# Changing a nanobody against a staphylococcal XRE family regulator

The target is an XRE family transcriptional regulator from Staphylococcus.

Target sequence: MEYRNLENLKETLLEHAQELLKGLRNSEYTVQEISESSGIHQQQIYAYKDNRRNINNARFETLIKFENAYIYINNKQN

Starting nanobody, numbered sequentially along the chain: QVQLVESGGGLVQSGDSLRLSCTASGRNSNILLMGWYRQAPGKRRELVADILLSGTIKYADSVKGRFTISRDNTKDTVYLQMNSLKPEDTAVYYCNAFSANDLRDYWGKGTQVTVSS

Computed backbone of the complex, before any changes:
């Protein structure tokens, strides 16, 4: 695994998670929808929504889970 | 395990076009990211383009406007349309896939692209 630049992937996933949280704060969808599509517990999602947890510090695996929600939301709105 | 099968590549003249394709197959079907890297002799392997399952695309600056990446998520197949080829594009092109289930990359065997002036 000599060539994969996971930092570029992580940066993109982070941007998607930030966009998702922005829509959540604007009530474009519910915490329940994000929780069900990501597999992240609602309490954790509320923590990110309300800035009690910093998304910039999220683990890579957490960002992958948010990406599942990102895909779900984009498919639903399209 | 994921297996990557590439096609395309060849010898063309400056200004020509080529289309590469690559299909990921195997037990692990959660392929989050697919893309293309290239390596010219004596140079490091560099990203050409990649595309996420969500549709987000990234290009190397050197290929923007000339190359187009696309993906068929139902077939786990990635394509690279290479237009306006230059001798500087000469390299071995490698298909890459990142599996979210394995948290690891997979690589194709590579296909030679040679652009003569």
């Amino acid at each position: 695994m000599e060539y994969r630049n996971l930092e570029n992937l992580k940066e993109t996933l982070l941007e998607h998670a930030q966009e998702l949280l922005k829509g959540l704060r604007n009530s474009e969808y519910t915490v329940q929808e994000i929780s069900e599509s990501s597999g992240i517990h609602q309490q954790q999602i509320y923590a990110y929504k309300d800035n009690r947890r910093n998304i910039n510090n999220a683990r890579f695996e957490t960002l992958i889970k948010f990406e599942n929600a990102y895909i779900y939301i984009n498919n639903k709105q399209n | 395990q994921v297996q990557l099968v590439e096609s395309g590549g060849g010898l063309v003249q400056s200004g020509d076009s080529l289309r590469l394709s690559c299909t990921a197959s195997g037990r692990n079907s959660n392929i989050l990211l697919m893309g293309w890297y290239r390596q010219a002799p004596g140079k490091r392997r560099e990203l050409v383009a990649d595309i996420l399952l969500s549709g987000t695309i990234k290009y190397a600056d050197s290929v923007k406007g000339r190359f187009t990446i696309s993906r068929d998520n139902t077939k786990d197949t990635v394509y690279l349309q290479m237009n306006s080829l230059k001798p500087e594009d000469t390299a071995v092109y490698y298909c890459n896939a990142f599996s979210a289930n394995d948290l690891r990359d997979y690589w194709g065997k590579g296909t030679q692209v040679t652009v003569s002036s």

All structures and outcomes here are predictions from modelled interfaces, not measurements.

## 1. Positions 32, 96 and 105

The first variant changes the nanobody's leucine 32 to valine, asparagine 96 to glycine and aspartate 105 to glutamate. Leu32 in CDR1 rests against target Leu13, while in CDR3 Asn96 hydrogen-bonds to target Arg4 and Asp105 forms a salt bridge with it.

Predicted affinity falls, so the starting design remains the parent. The variant has no reliable modelled pose. A disturbed polar cluster around Arg4 is plausible, but the changes cannot be separated.

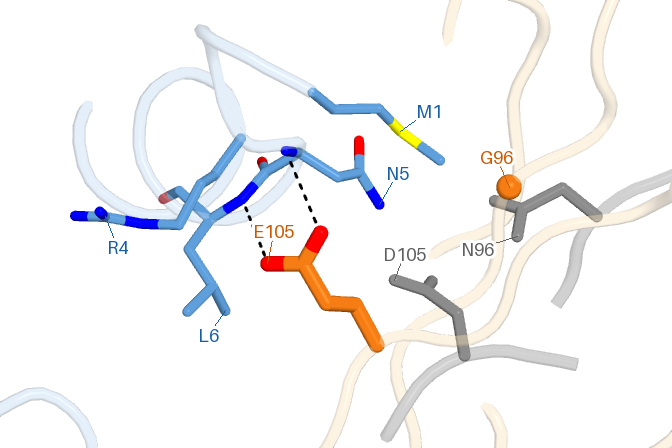
Aspartate 105 to glutamate and asparagine 96 to glycine, with old side chains gray, new ones orange, and target Met1, Arg4, Asn5 and Leu6 blue. Only one of the repeated predictions is pictured each time, with dashes for its possible hydrogen bonds; only those that persist from model to model count as bonds in the text.

## 2. Position 96

Changing asparagine 96 to lysine puts a long, positive side chain where an amide hydrogen-bonds to target Arg4.

The prediction is essentially unchanged, and the parent stays. Lys96 only grazes Arg4. Binder Tyr37 shifts its hydrogen bond to that arginine's backbone, and framework Glu46 and Leu47 pick up target Met1 and Glu2, which may offset the lost bond.

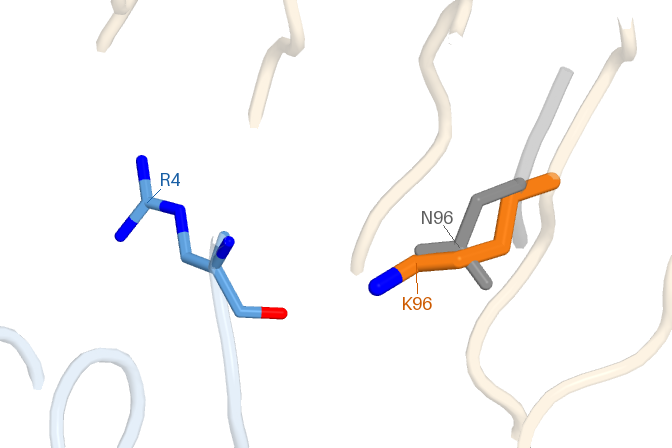
Asparagine 96 to lysine, beside target Arg4.

## 3. Positions 52, 58 and 103

Here the changes are leucine 52 to asparagine, lysine 58 to tyrosine and leucine 103 to isoleucine. In CDR2, Leu52 lies against target Leu9 and Thr12, and Lys58 brushes target Asn8. Leu103 in CDR3 leans on target Glu61.

This variant comes out behind in the prediction and is dropped. No dependable pose emerges. A polar amide may suit Leu9 poorly, though either of the other changes could be responsible.

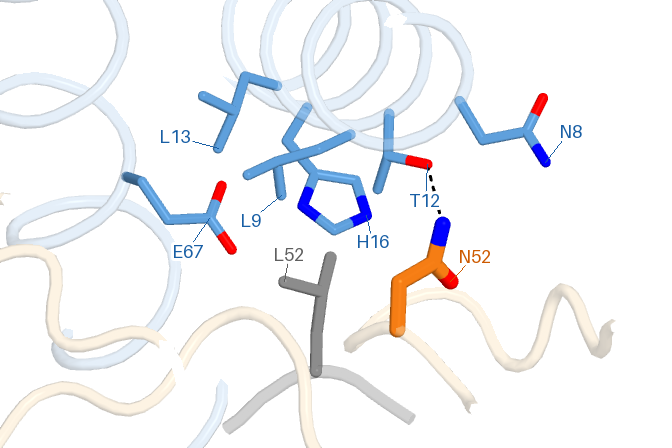
Leucine 52 to asparagine, with target residues including Leu9, Thr12 and Leu13.

## 4. Position 33

The single change is leucine 33 to asparagine, at a CDR1 position touching target Arg4 and Leu9.

It is predicted to destabilize the complex and is not kept. The nanobody cannot be placed with confidence, but since the two side chains are broadly similar in shape, lost hydrophobic character beside Leu9 is the likely cost.

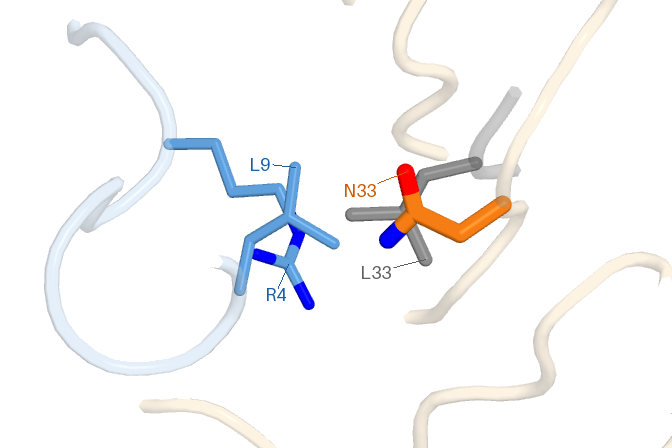
Leucine 33 to asparagine, near target Arg4 and Leu9.

## 5. Position 105

Changing aspartate 105 to glutamine replaces a salt-bridge partner of target Arg4 with a longer, neutral amide.

Predicted affinity rises, and this variant becomes the parent. Gln105 hydrogen-bonds to target Asn5 and lies against Leu6, and binder Tyr37 also bonds to Asn5. Meanwhile Arg4 loses its contacts with binder Leu33, Tyr37 and Asp50. Engaging the helix at Asn5 and Leu6 seems worth more than those salt bridges, perhaps because an amide is cheaper to remove from water than a carboxylate.

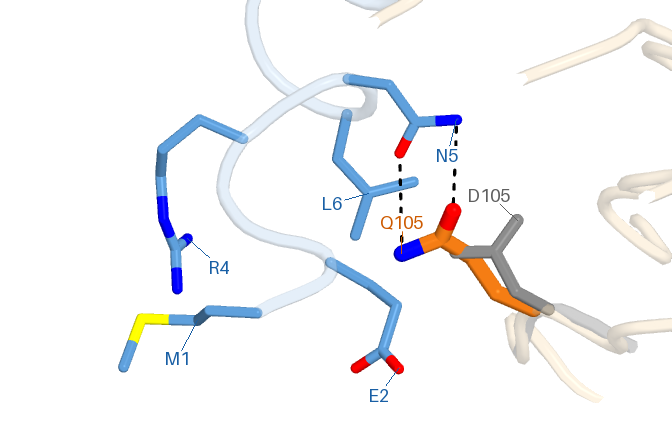
Aspartate 105 to glutamine, with target residues including Arg4, Asn5 and Leu6.

## 6. Positions 29 and 105

This variant pairs serine 29 to valine with glutamine 105 to aspartate. Ser29 in CDR1 has no consistent target contact, whereas Gln105 holds target Asn5 and Leu6.

The result is a predicted loss, and the parent stands. There is no trustworthy pose to inspect. Undoing the previous gain probably explains the result, although Val29 may contribute.

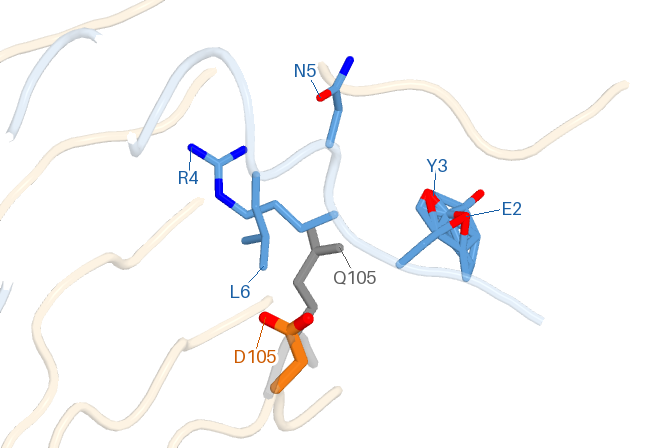
Glutamine 105 to aspartate, with the target stretch from Glu2 to Leu6.

## 7. Positions 33, 53 and 103

Next come leucine 33 to arginine, leucine 53 to asparagine and leucine 103 to isoleucine. Leu33 now only skims target Asn5 and Leu9, Leu53 in CDR2 meets target Ile71, and Leu103 touches target Glu61.

Predicted affinity falls sharply, and all three are discarded. The pose is uncertain. A bulky charge near Leu9 is one suspect, since polar asparagine also fares poorly at position 33, but nothing isolates it.

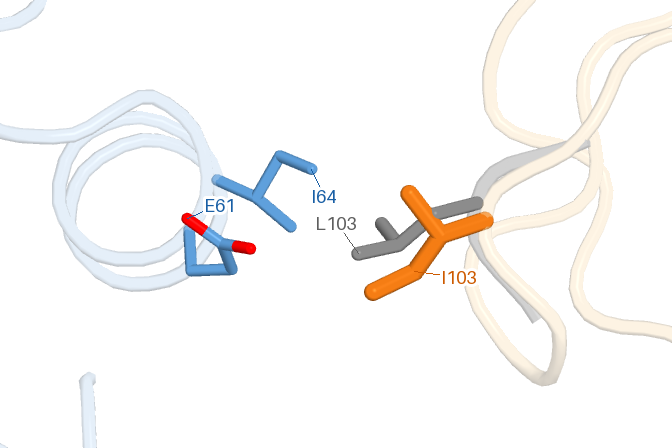
Leucine 103 to isoleucine, overlaid on the parent's pose near target Glu61 and Ile64.

## 8. Positions 52, 53 and 100

The changes are leucine 52 to valine, leucine 53 to lysine and alanine 100 to serine. Leu52 contacts target Leu9 and Thr12, Leu53 contacts target Ile71, and Ala100 in CDR3 just reaches target Ile64.

Together they are expected to help, and all pass into the parent. Val52 keeps Leu9 but gives up Thr12. Lys53 still lies against Ile71, presumably through its aliphatic stem, and binder Ser54 joins it there. Ser100 sits more fully against Ile64. A closer fit along this helix may explain the gain, with no single change taking the credit.

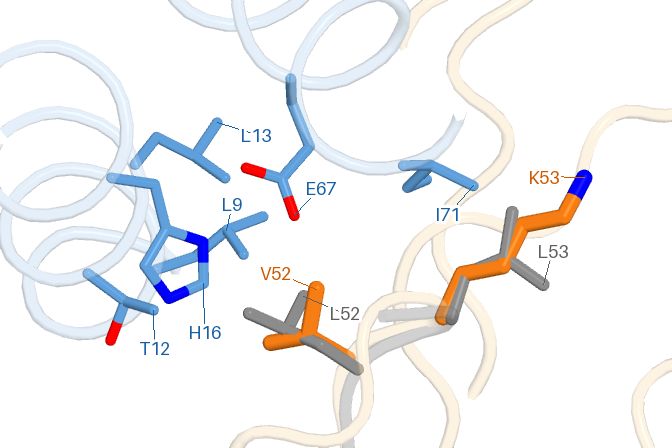
Leucine 52 to valine and leucine 53 to lysine, with target residues including Leu9, Thr12 and Ile71.

## 9. Position 98

Changing phenylalanine 98 to valine shrinks a CDR3 side chain that sits among target Leu6, Leu9, Phe60 and Ile64.

The predicted loss is large, so Phe98 stays. Val98 retains Leu6 and Leu9 but no longer reaches Phe60 or Ile64. The ring appears to bridge a hydrophobic patch between helices that valine is too short to span.

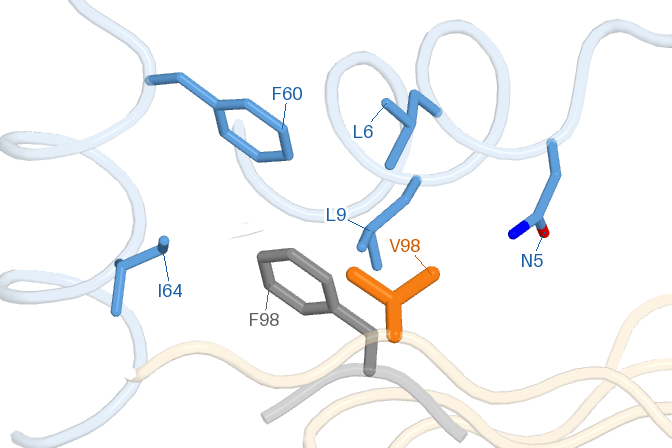
Phenylalanine 98 to valine, among target Asn5, Leu6, Leu9, Phe60 and Ile64.

## 10. Positions 58 and 103

This variant combines lysine 58 to arginine with leucine 103 to methionine. Lys58 makes only glancing contact with target Asn8, and Leu103 rests on target Glu61.

It comes out ahead in the prediction and takes over as parent. Arg58 settles against Asn8, Met103 extends across target Phe60, Glu61 and Ile64, and binder Leu33 closes on target Asn5. Flexible, unbranched methionine probably fills out the patch around binder Phe98, while arginine offers Asn8 a broader surface. Either or both could matter.

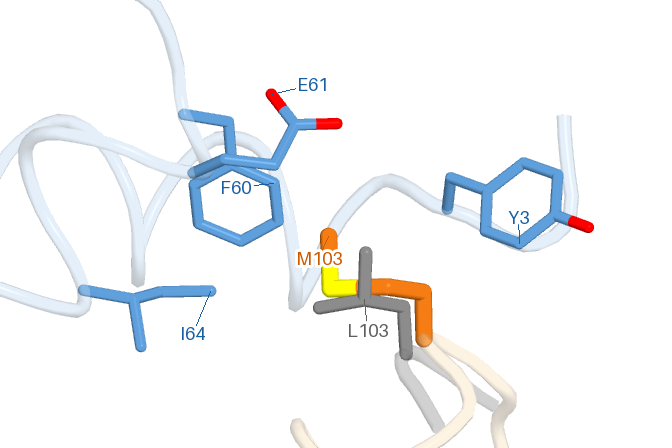
Leucine 103 to methionine, with target Tyr3, Phe60, Glu61 and Ile64.

## 11. Position 98

Now the change is phenylalanine 98 to arginine. In this parent the ring touches target Leu6, Leu9 and Phe60.

The change is predicted to destabilize the complex severely and is rejected. No convincing pose is found. Arginine has the length that valine lacks, but would presumably bury a charge among nonpolar residues, suggesting that the site needs both bulk and hydrophobicity.

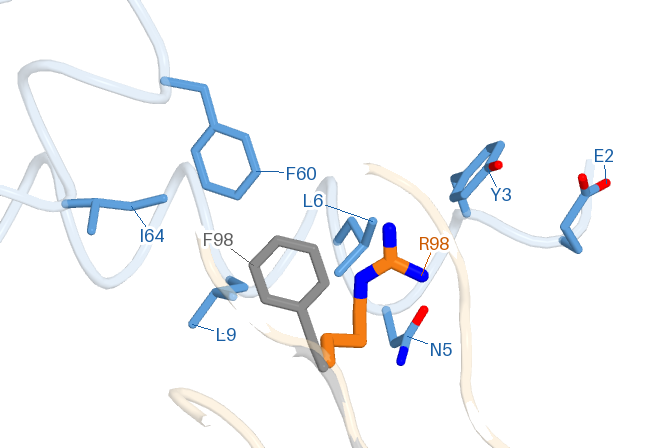
Phenylalanine 98 to arginine, overlaid on the parent's pose with target residues including Leu6, Leu9 and Phe60.

## 12. Positions 54 and 58

Both changes fall in CDR2: serine 54 to histidine and arginine 58 to glutamine. Ser54 hydrogen-bonds to target Glu67 and nestles against Tyr70 and Ile71, while Arg58 contacts target Asn8.

The variant lands far behind the parent in the prediction and is set aside. Gln58 still touches Asn8, but His54 keeps only Ile71. Binder Leu32, Leu33 and Lys53 lose contacts, although Phe98 and Met103 gain target Tyr3. The imidazole may be too bulky for the serine's niche, and losing Arg58 may also count.

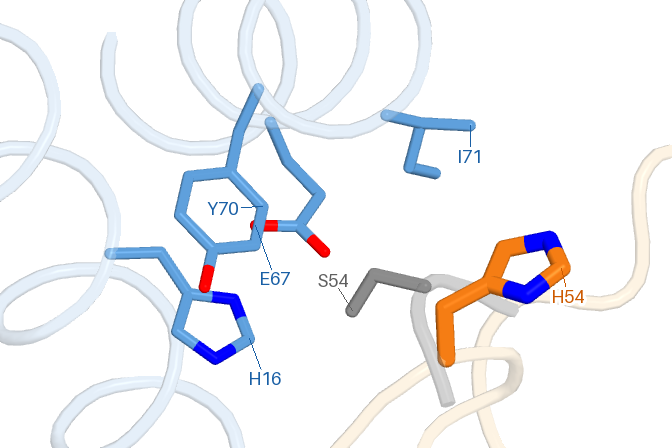
Serine 54 to histidine, with target His16, Glu67, Tyr70 and Ile71.

## 13. Positions 54 and 105

Serine 54 to alanine removes the hydroxyl beside target Glu67, and glutamine 105 to arginine replaces the amide at target Asn5 and Leu6.

The pair is expected to hurt considerably, and neither is kept. Ala54 touches only target Tyr70. Arg105 stays against Asn5 and Leu6 and forms a salt bridge with target Glu2, but the hydrogen bonds from these positions to Glu67 and Asn5 are gone, and binder Leu32 and Leu33 lose contacts. The new charge pair apparently cannot compensate.

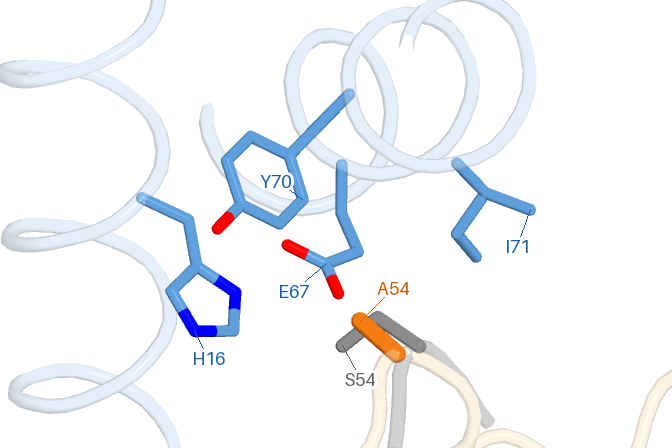
Serine 54 to alanine, beside target His16, Glu67, Tyr70 and Ile71.

## 14. Position 103

Changing methionine 103 to glutamate puts a carboxylate on the side chain lying across target Phe60, Glu61 and Ile64.

Predicted affinity drops steeply, and methionine remains. The model gives no reliable placement, but repulsion from Glu61 and lost hydrophobic cover for Phe60 and Ile64 are likely causes.

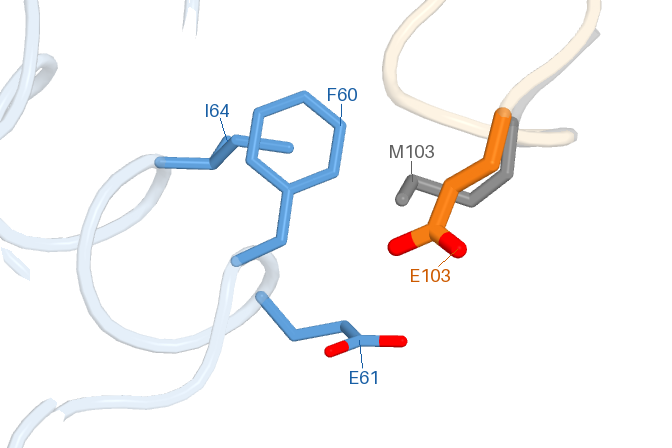
Methionine 103 to glutamate, overlaid on the parent's pose near target Phe60, Glu61 and Ile64.

## 15. Position 99

This variant changes serine 99 to asparagine, at a CDR3 position with no persistent target contact.

It is predicted to stabilize the complex and becomes the parent. Asn99 makes no lasting contact either, so direct interactions do not explain the gain. Elsewhere, binder Asn30 gains a hydrogen bond to target Asn68 and binder Phe98 regains target Ile64, which hints at an effect on loop shape.

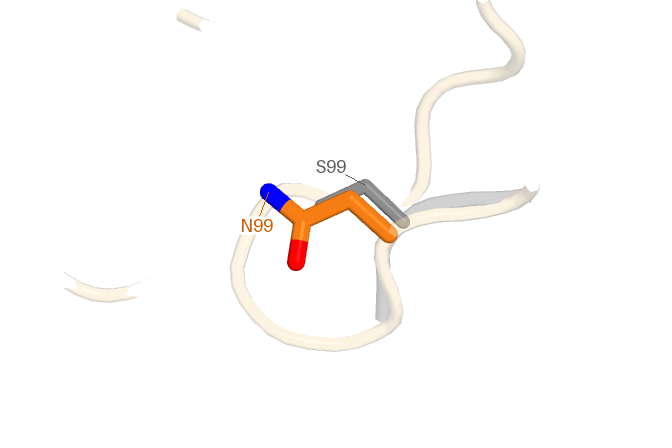
Serine 99 to asparagine, with no target residue close enough to draw.

## 16. Positions 52, 58 and 103

The changes are valine 52 to leucine, arginine 58 to asparagine and methionine 103 to arginine. Val52 touches target Leu9, Arg58 meets target Asn8, and Met103 covers target Phe60, Glu61 and Ile64.

A large predicted loss leaves the parent in place. Leu52 adds target Thr12 and Leu13, but Asn58 lets go of Asn8, and Arg103 forms a salt bridge with Glu61 while abandoning Phe60 and Ile64. Binder Asn96 and Gln105 also lose their hydrogen bonds to target Asn5. These scattered losses seem to outweigh the added contacts.

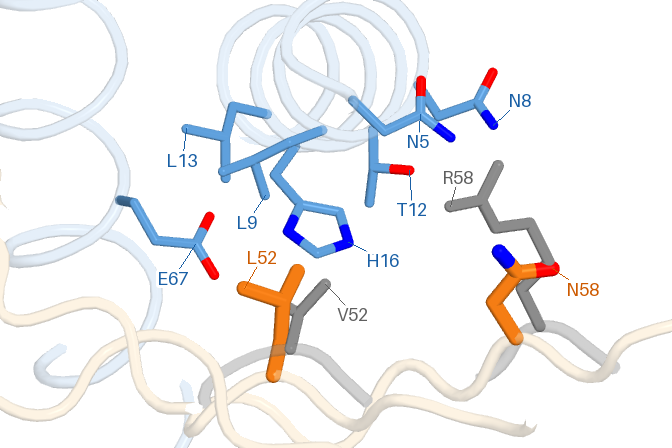
Valine 52 to leucine and arginine 58 to asparagine, with target residues including Asn8, Leu9, Thr12 and Leu13.

## 17. Position 58

Changing arginine 58 to isoleucine puts a shorter, branched hydrocarbon in place of the side chain resting on target Asn8.

Predicted affinity falls a long way, and arginine is retained. Ile58 scarcely reaches Asn8. Farther off, binder Phe98 loses target Ile64, and binder Gln105 loses its hydrogen bonds to target Asn5 and the Glu2 backbone. Arg58 may therefore help set the orientation of the whole nanobody.

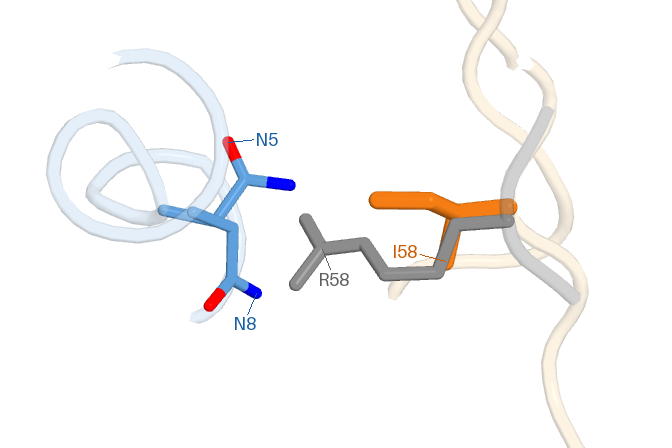
Arginine 58 to isoleucine, near target Asn5 and Asn8.

## The resulting design

Variant 15 is the best overall, far ahead of the start in predicted affinity and with a confidently modelled interface. It carries leucine 52 to valine, leucine 53 to lysine, lysine 58 to arginine, serine 99 to asparagine, alanine 100 to serine, leucine 103 to methionine and aspartate 105 to glutamine.

Final sequence: QVQLVESGGGLVQSGDSLRLSCTASGRNSNILLMGWYRQAPGKRRELVADIVKSGTIRYADSVKGRFTISRDNTKDTVYLQMNSLKPEDTAVYYCNAFNSNDMRQYWGKGTQVTVSS

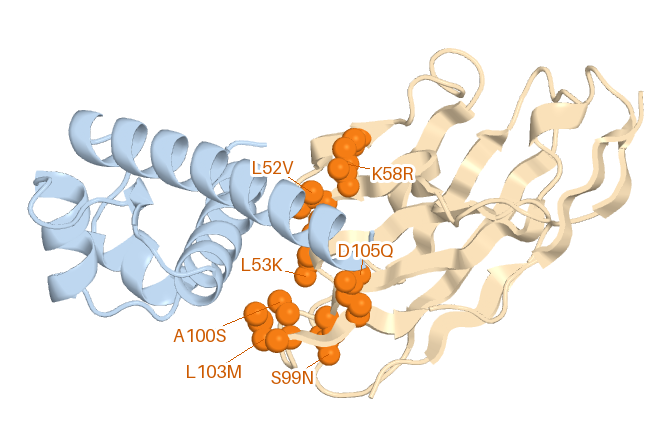
The final complex, with the target pale blue, the nanobody pale orange and side chains that differ from the start as orange spheres.

## What this target wants from a binder

The predictions favor hydrophobic cover over target Leu6, Leu9, Phe60 and Ile64. On the binder, that means a large aromatic at 98 and a flexible nonpolar chain such as methionine at 103, supported by aliphatic residues at 32, 33 and 52.

Around this core they favor well-placed polar groups: a neutral amide at binder position 105 for target Asn5, and arginine at 58 against target Asn8. A small hydroxyl at 54 appears to suit target Glu67, although that position is only changed alongside others. Asparagine at 99 is favored without any steady contact of its own.

They argue against shrinking or charging binder position 98, making 33 polar, placing an acid at 103 or shortening 58. Nor is a salt bridge enough here: the variants that gain one while giving up hydrogen bonds and close nonpolar contacts come out far behind in the prediction.